Biochemist: The starting design is a 93-residue minibinder: SREAAIQAYINLFVNGVILGLGDDSKTVVKRATPIAKKVAKRFRFSLRKHNEVLFWLILEGIDLTEAGYSNDETLDILADKADELIDIFEKSD

Its target is a bacterial tetratricopeptide repeat protein: MLTKNKLKMLEYYEKGLKLYKEMKFKEALKQFRKALEYEPSDGPTRLYIARCIELSKNPPPPDWDGVFTMTTK

Predicted starting complex, target first:
Amino acid sequence: MLTKNKLKMLEYYEKGLKLYKEMKFKEALKQFRKALEYEPSDGPTRLYIARCIELSKNPPPPDWDGVFTMTTK
Amino acid sequence: SREAAIQAYINLFVNGVILGLGDDSKTVVKRATPIAKKVAKRFRFSLRKHNEVLFWLILEGIDLTEAGYSNDETLDILADKADELIDIFEKSD
């Protein structure tokens, strides 16, 4: 069952994902943070927030295929 | 591994604070890293609590810088918030 909060979260999540694929990571971060306001424990939204932070600091090359690689090692 | 996941979240916290503060990596690393290390030490056996506390601190830091707090004010508030969250999460199940 999709609640009203879940539907609003998904709306902002989809906006964030579109911006993420366009490599607009700071803008995507704002949308994912908005999504999190509706569902504070949503795992995928938290994951993309973390990714947006990392990619804002360490941007991928322009030919990036959209696959996030963890750089902690 | 658990150790790698802990370190990844410490790095995420430092990078998130740098992003929120907007520039001074040297100052941010010097002041933010001890905050993250304290949380890691206190929750070395609970990855869930470790990650939750640091995630809250990341969001708080971004909110504070967007609200116009200075770097020093933000880091002072985060240090106090970290102590508060550690106390709360140590008492939780």

How does the binder sit?

Structural biologist: All structures and outcomes here come from computation, not experiment. On binder helix 1, Leu12 rests against target Ala50 and Ile53, Asn15 hydrogen-bonds to target Glu54, and Leu19 meets target Lys26, Ile53 and Ser56. On helix 3, Phe55 nestles against target Leu36, Arg46 and Ile49, and Glu52 forms a salt bridge with that arginine. Binder Ile62 lies against target Arg33, which pairs with binder Asp63 and Glu66.

Biochemist: Which way does affinity move with p.Ile62Gln in the binder?

Structural biologist: Downward, by prediction. Ile62 offers target Arg33 a nonpolar surface, which polar glutamine probably replaces poorly. The design has no reliable placement, so the start remains the incumbent, our best so far.

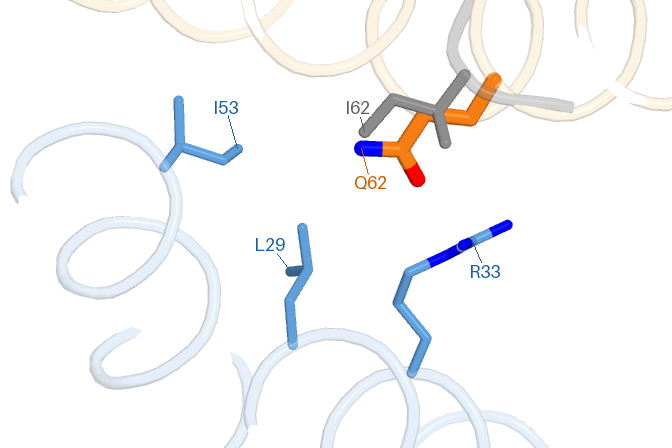
Change p.Ile62Gln on the earlier pose, with the old side chain gray, the new orange, and target Leu29, Arg33 and Ile53 blue. These views use one predicted model apiece and draw its polar contacts as dashes; a bond that most other predictions lack is treated as absent in the text.

Biochemist: Rate p.Ala8Val with p.Asp63Asn: helps, hurts, or neutral?

Structural biologist: Hurts, in the model, leaving the pose uncertain. Ala8, in helix 1, has no steady contact, while asparagine removes a charge paired with target Arg33. Either could be responsible.

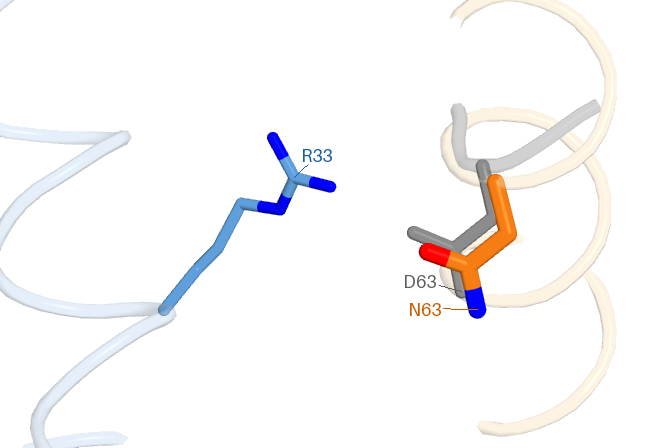
Change p.Asp63Asn on the earlier pose, with target Arg33.

Biochemist: Does p.Leu12Val with p.Asp63Gln improve binding, or is it a liability?

Structural biologist: A predicted liability, with no dependable pose. Valine may fall short of target Ala50 and Ile53, and neutral glutamine cannot keep the salt bridge to target Arg33.

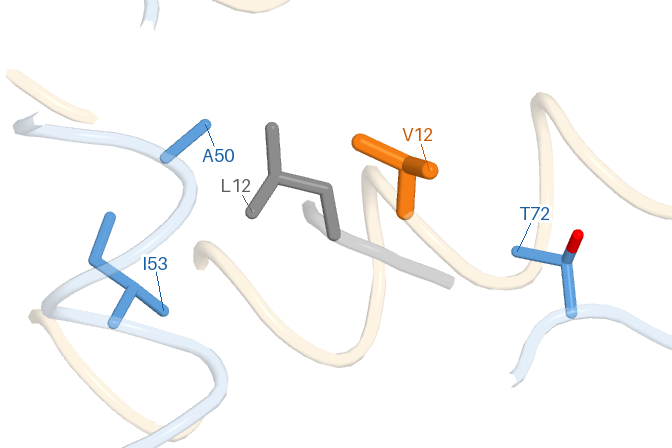
Change p.Leu12Val on the earlier pose, with target Ala50, Ile53 and Thr72.

Biochemist: Does p.Phe55His with p.Glu66Asn outperform the incumbent?

Structural biologist: No, it is predicted to underperform, and its placement is unclear. Histidine is more polar, perhaps too much so for target Leu36 and Ile49, and asparagine gives up a charge facing target Arg33.

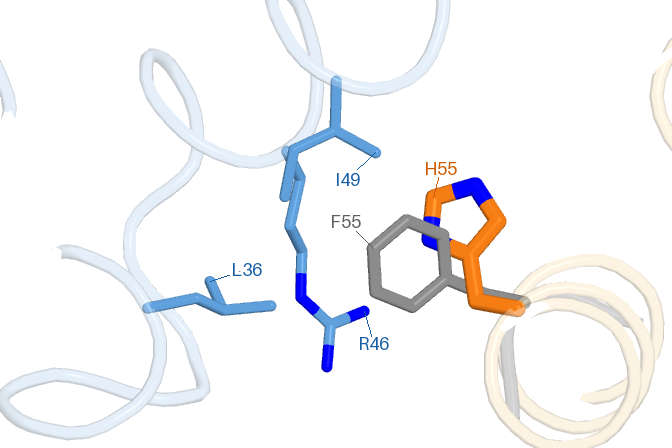
Change p.Phe55His on the earlier pose, with target Leu36, Arg46 and Ile49.

Biochemist: Does p.Ile18Pro reduce affinity?

Structural biologist: Yes, computed affinity seems to decrease, and no clear pose emerges. Ile18 only grazes target Lys57, so the likelier cause is proline disrupting helix 1's backbone hydrogen bonds.

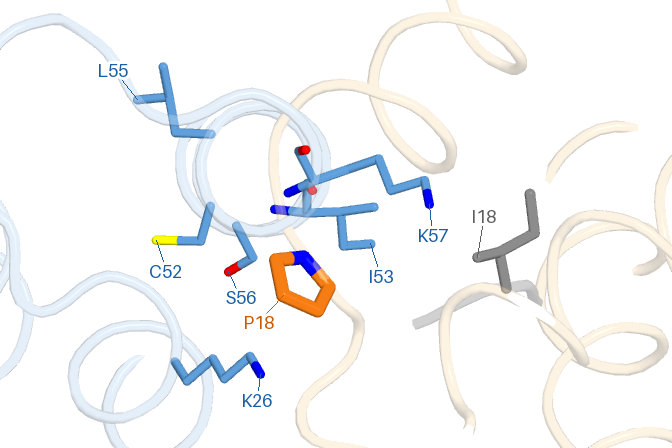
Change p.Ile18Pro on the earlier pose, with target Ile53, Ser56 and Lys57.

Biochemist: Where does affinity go with p.Phe55Trp?

Structural biologist: Downward, in the prediction. The larger ring may not fit phenylalanine's place among target Leu36, Arg46 and Ile49, though the pose is too uncertain to tell.

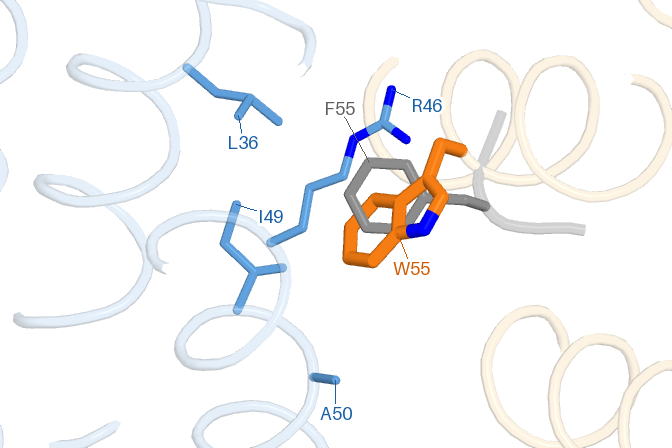
Change p.Phe55Trp, with target Leu36, Arg46, Ile49 and Ala50.

Biochemist: How do you rate p.Leu12Trp?

Structural biologist: It hurts predicted binding and leaves no trustworthy pose. Leucine fits against target Ala50 and Ile53, where tryptophan may be too bulky.

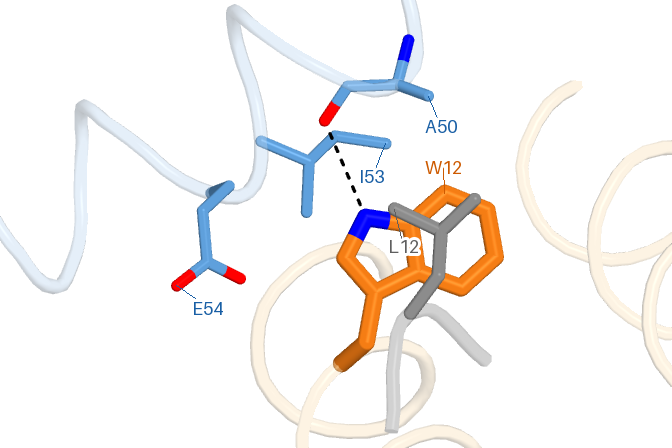
Change p.Leu12Trp, with target Ala50, Ile53 and Glu54.

Biochemist: Is p.Thr74Ile an improvement or a liability?

Structural biologist: A liability, as modelled. Thr74, in helix 4, has no steady target contact, and the new design cannot be placed reliably, so contacts don't explain this.

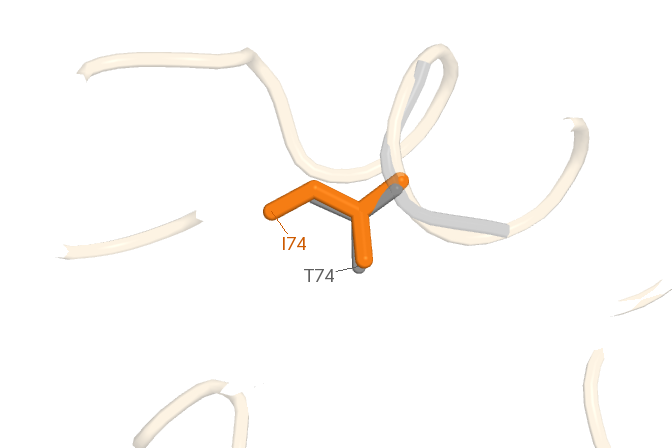
Change p.Thr74Ile on the earlier pose, with no target residue close enough to draw.

Biochemist: Does p.Leu19Ile with p.Phe55Asp beat the incumbent?

Structural biologist: No, it is expected to bind less well, with its pose unresolved. Isoleucine branches nearer the backbone, possibly spoiling contact with target Lys26, Ile53 and Ser56. Aspartate trades a ring for a charge beside nonpolar target Leu36 and Ile49.

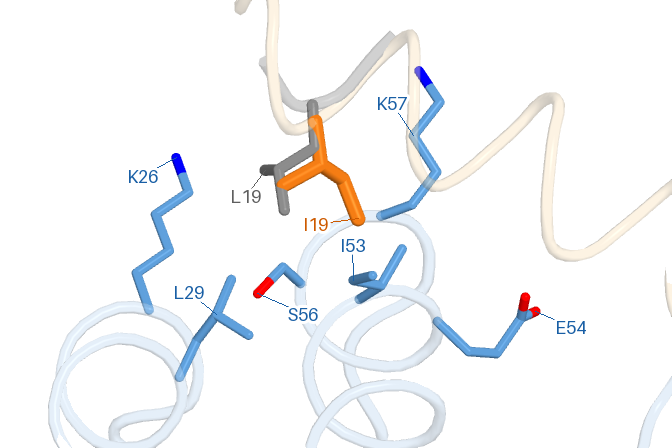
Change p.Leu19Ile on the earlier pose, with target Lys26, Ile53 and Ser56.

Biochemist: Does p.Trp56Gln reduce affinity?

Structural biologist: No, predicted affinity seems to increase, and this becomes the incumbent. Both side chains merely brush target Arg46 from helix 3. Elsewhere, binder Leu19 gains target Leu29 and Cys52, and binder Ile58 gains target Ile53, although binder Glu66 loses its bridge to target Arg33. Shedding bulk may let the helices settle better.

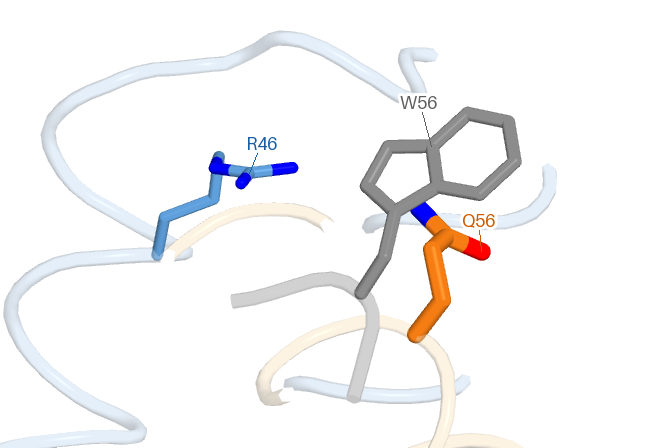
Change p.Trp56Gln, with target Arg46.

Biochemist: Which way does affinity move with p.Gly20Asn and p.Glu52Leu?

Structural biologist: Sharply downward, by prediction, with no reliable pose. Leucine cannot keep the salt bridge to target Arg46, and asparagine may crowd the spot where helix 1 skims target Lys26. Their shares can't be separated.

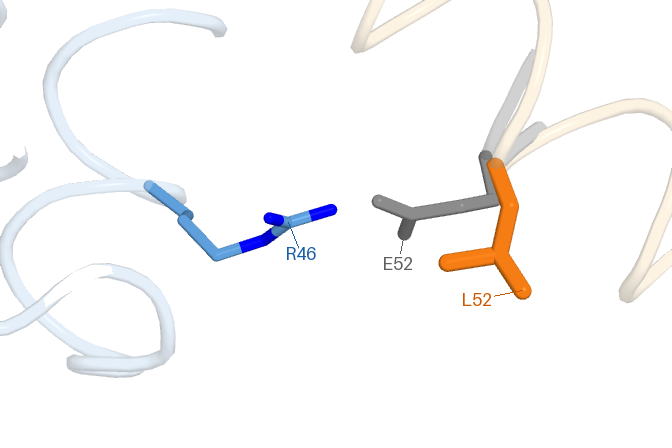
Change p.Glu52Leu on the earlier pose, with target Arg46.

Biochemist: Does p.Thr65Asp help, hurt, or do neither?

Structural biologist: It helps greatly in the model and is carried forward. Thr65, in helix 3, has no steady partner, whereas aspartate forms a salt bridge with target Lys26. Binder Leu19 also gains target Phe25. The new charge pair plausibly anchors this end of the helix.

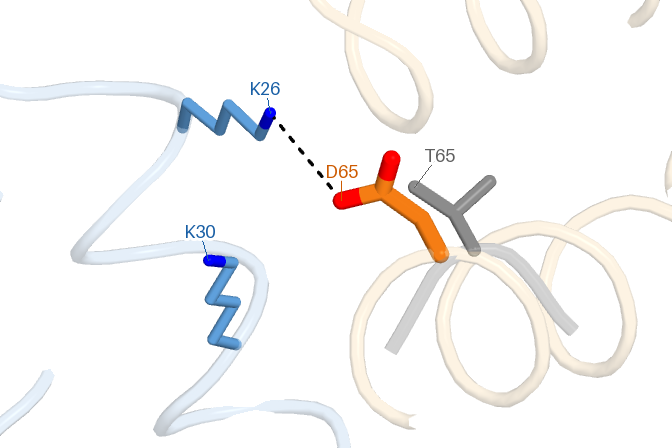
Change p.Thr65Asp, with target Lys26 and Lys30.

Biochemist: Do p.Tyr9Gly and p.Asn15Asp improve binding, or are they a liability?

Structural biologist: They improve predicted binding, and both join the incumbent. Position 9, in helix 1, has no steady contact before or after. Asn15 by now only grazes target Ile53 and Lys57, while aspartate lies against that lysine. Charge attraction may contribute, but neither change is tested alone.

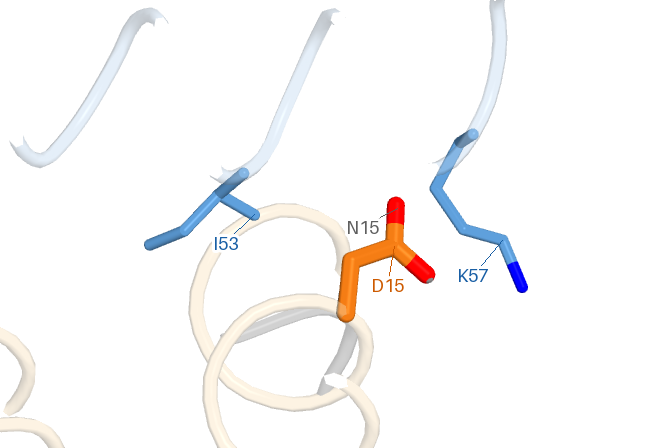
Change p.Asn15Asp, with target Ile53 and Lys57.

Biochemist: Does p.Asp15Asn with p.Glu66Asp outperform the incumbent?

Structural biologist: No, computed performance is on par, so the incumbent stays. Asparagine still meets target Lys57, the shorter acid keeps the bridge Glu66 now makes to target Lys30, and binder Leu12 regains target Ala50. Charge at position 15 may therefore be dispensable.

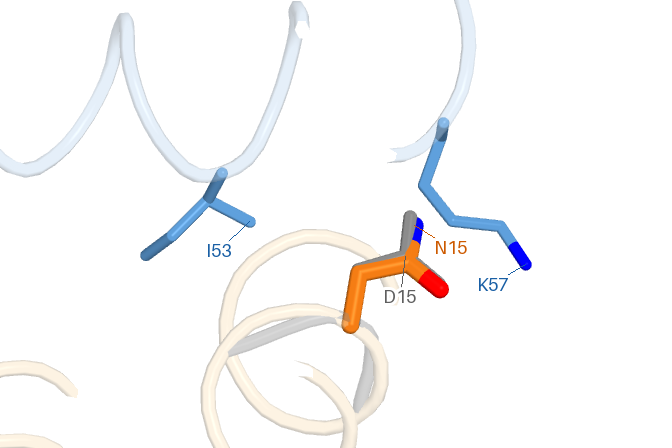
Change p.Asp15Asn, with target Ile53 and Lys57.

Biochemist: Do p.Asp15Glu and p.Gly16Leu reduce affinity?

Structural biologist: Yes, modelled affinity seems to fall steeply, and the pose becomes uncertain. Gly16 lightly touches target Ile53, so leucine could push helix 1 away. Glutamate's extra length might also disturb the contact with target Lys57.

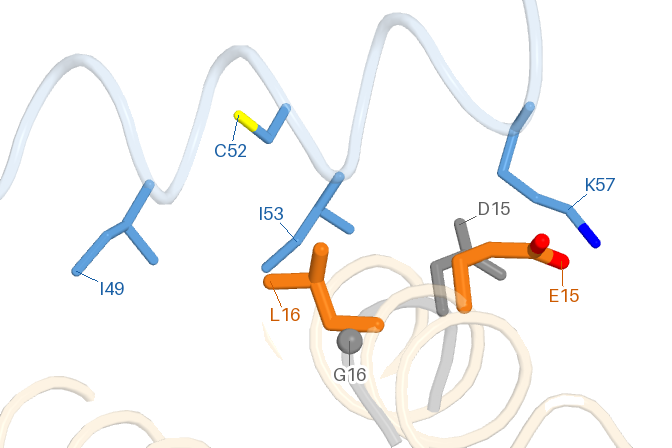
Changes p.Asp15Glu and p.Gly16Leu on the earlier pose, with target Ile49, Cys52, Ile53 and Lys57.

Biochemist: Where does affinity go with p.Leu21Phe and p.Asp63Tyr?

Structural biologist: Downward, as computed. Position 21, in helix 1, just brushes target Lys26 either way. Tyrosine lies against target Arg33 without aspartate's salt bridge, and binder Leu19 loses target Phe25. Binder Asp15 gains a bridge to target Lys57, and binder Glu66 shifts its bridge to target Arg33 while still touching target Lys30, apparently without making up the loss.

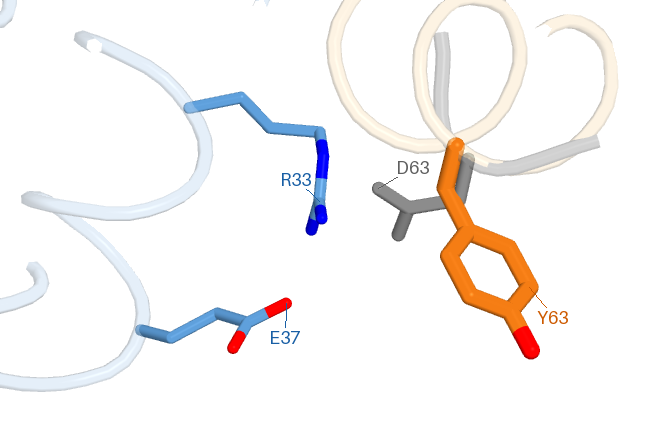
Change p.Asp63Tyr, with target Arg33 and Glu37.

Biochemist: Rate p.Asp63Trp: helps, hurts, or neutral?

Structural biologist: Hurts, by prediction. Tryptophan rests against target Arg33, and binder Glu66 switches its bridge from target Lys30 to Lys34. Aspartate's bridge to that arginine seems worth more than relief from the like charge of nearby target Glu37.

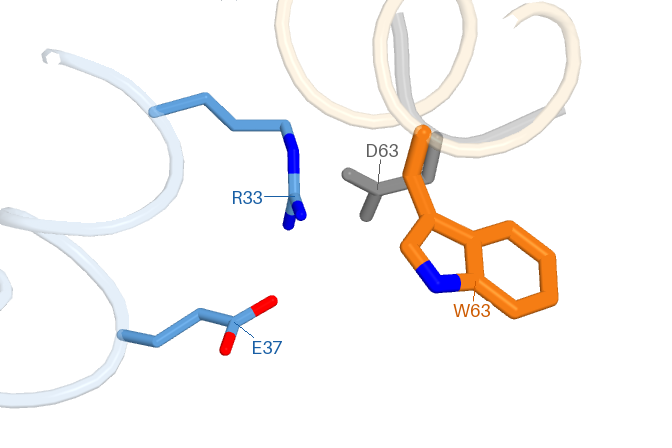
Change p.Asp63Trp, with target Arg33 and Glu37.

Biochemist: Which design is best overall?

Structural biologist: The one carrying p.Tyr9Gly, p.Asn15Asp, p.Trp56Gln and p.Thr65Asp. It has a confidently modelled interface and is predicted to bind far better than the start: SREAAIQAGINLFVDGVILGLGDDSKTVVKRATPIAKKVAKRFRFSLRKHNEVLFQLILEGIDLDEAGYSNDETLDILADKADELIDIFEKSD

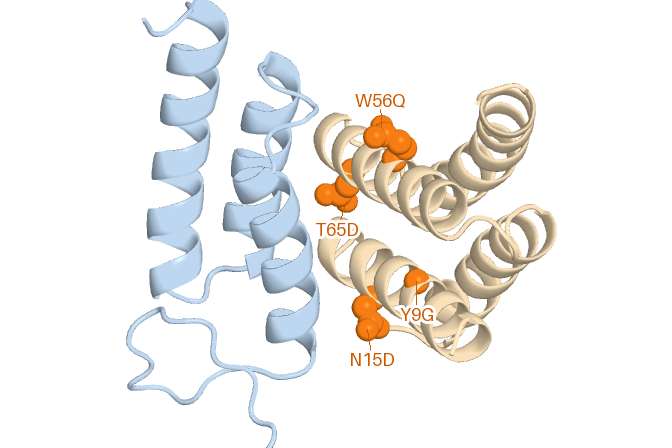
The final complex, with the target pale blue, the binder pale orange, and side chains that differ from the start as orange spheres.

Biochemist: What does this target want from a binder?

Structural biologist: The predictions favor a nonpolar core edged with acids. Binder Leu12, Leu19 and Ile58 gather around target Ile53, while binder Phe55, Leu59 and Ile62 cover target Leu29, Arg33, Leu36 and Ile49. Binder acids at 52, 63, 65 and 66 pair with target Arg46, Arg33, Lys26 and Lys30, respectively, with the clearest support for Asp65. The binder seems to tolerate either acid at 66 and aspartate or asparagine at 15, and does better with glutamine than tryptophan at 56.

They disfavor tryptophan at binder positions 12, 55 and 63, glutamine at 62, proline at 18 and isoleucine at 74. Less certainly, since those changes come in pairs, they argue against losing the acid at 52, adding polarity at 55, or enlarging the glycines at 16 and 20.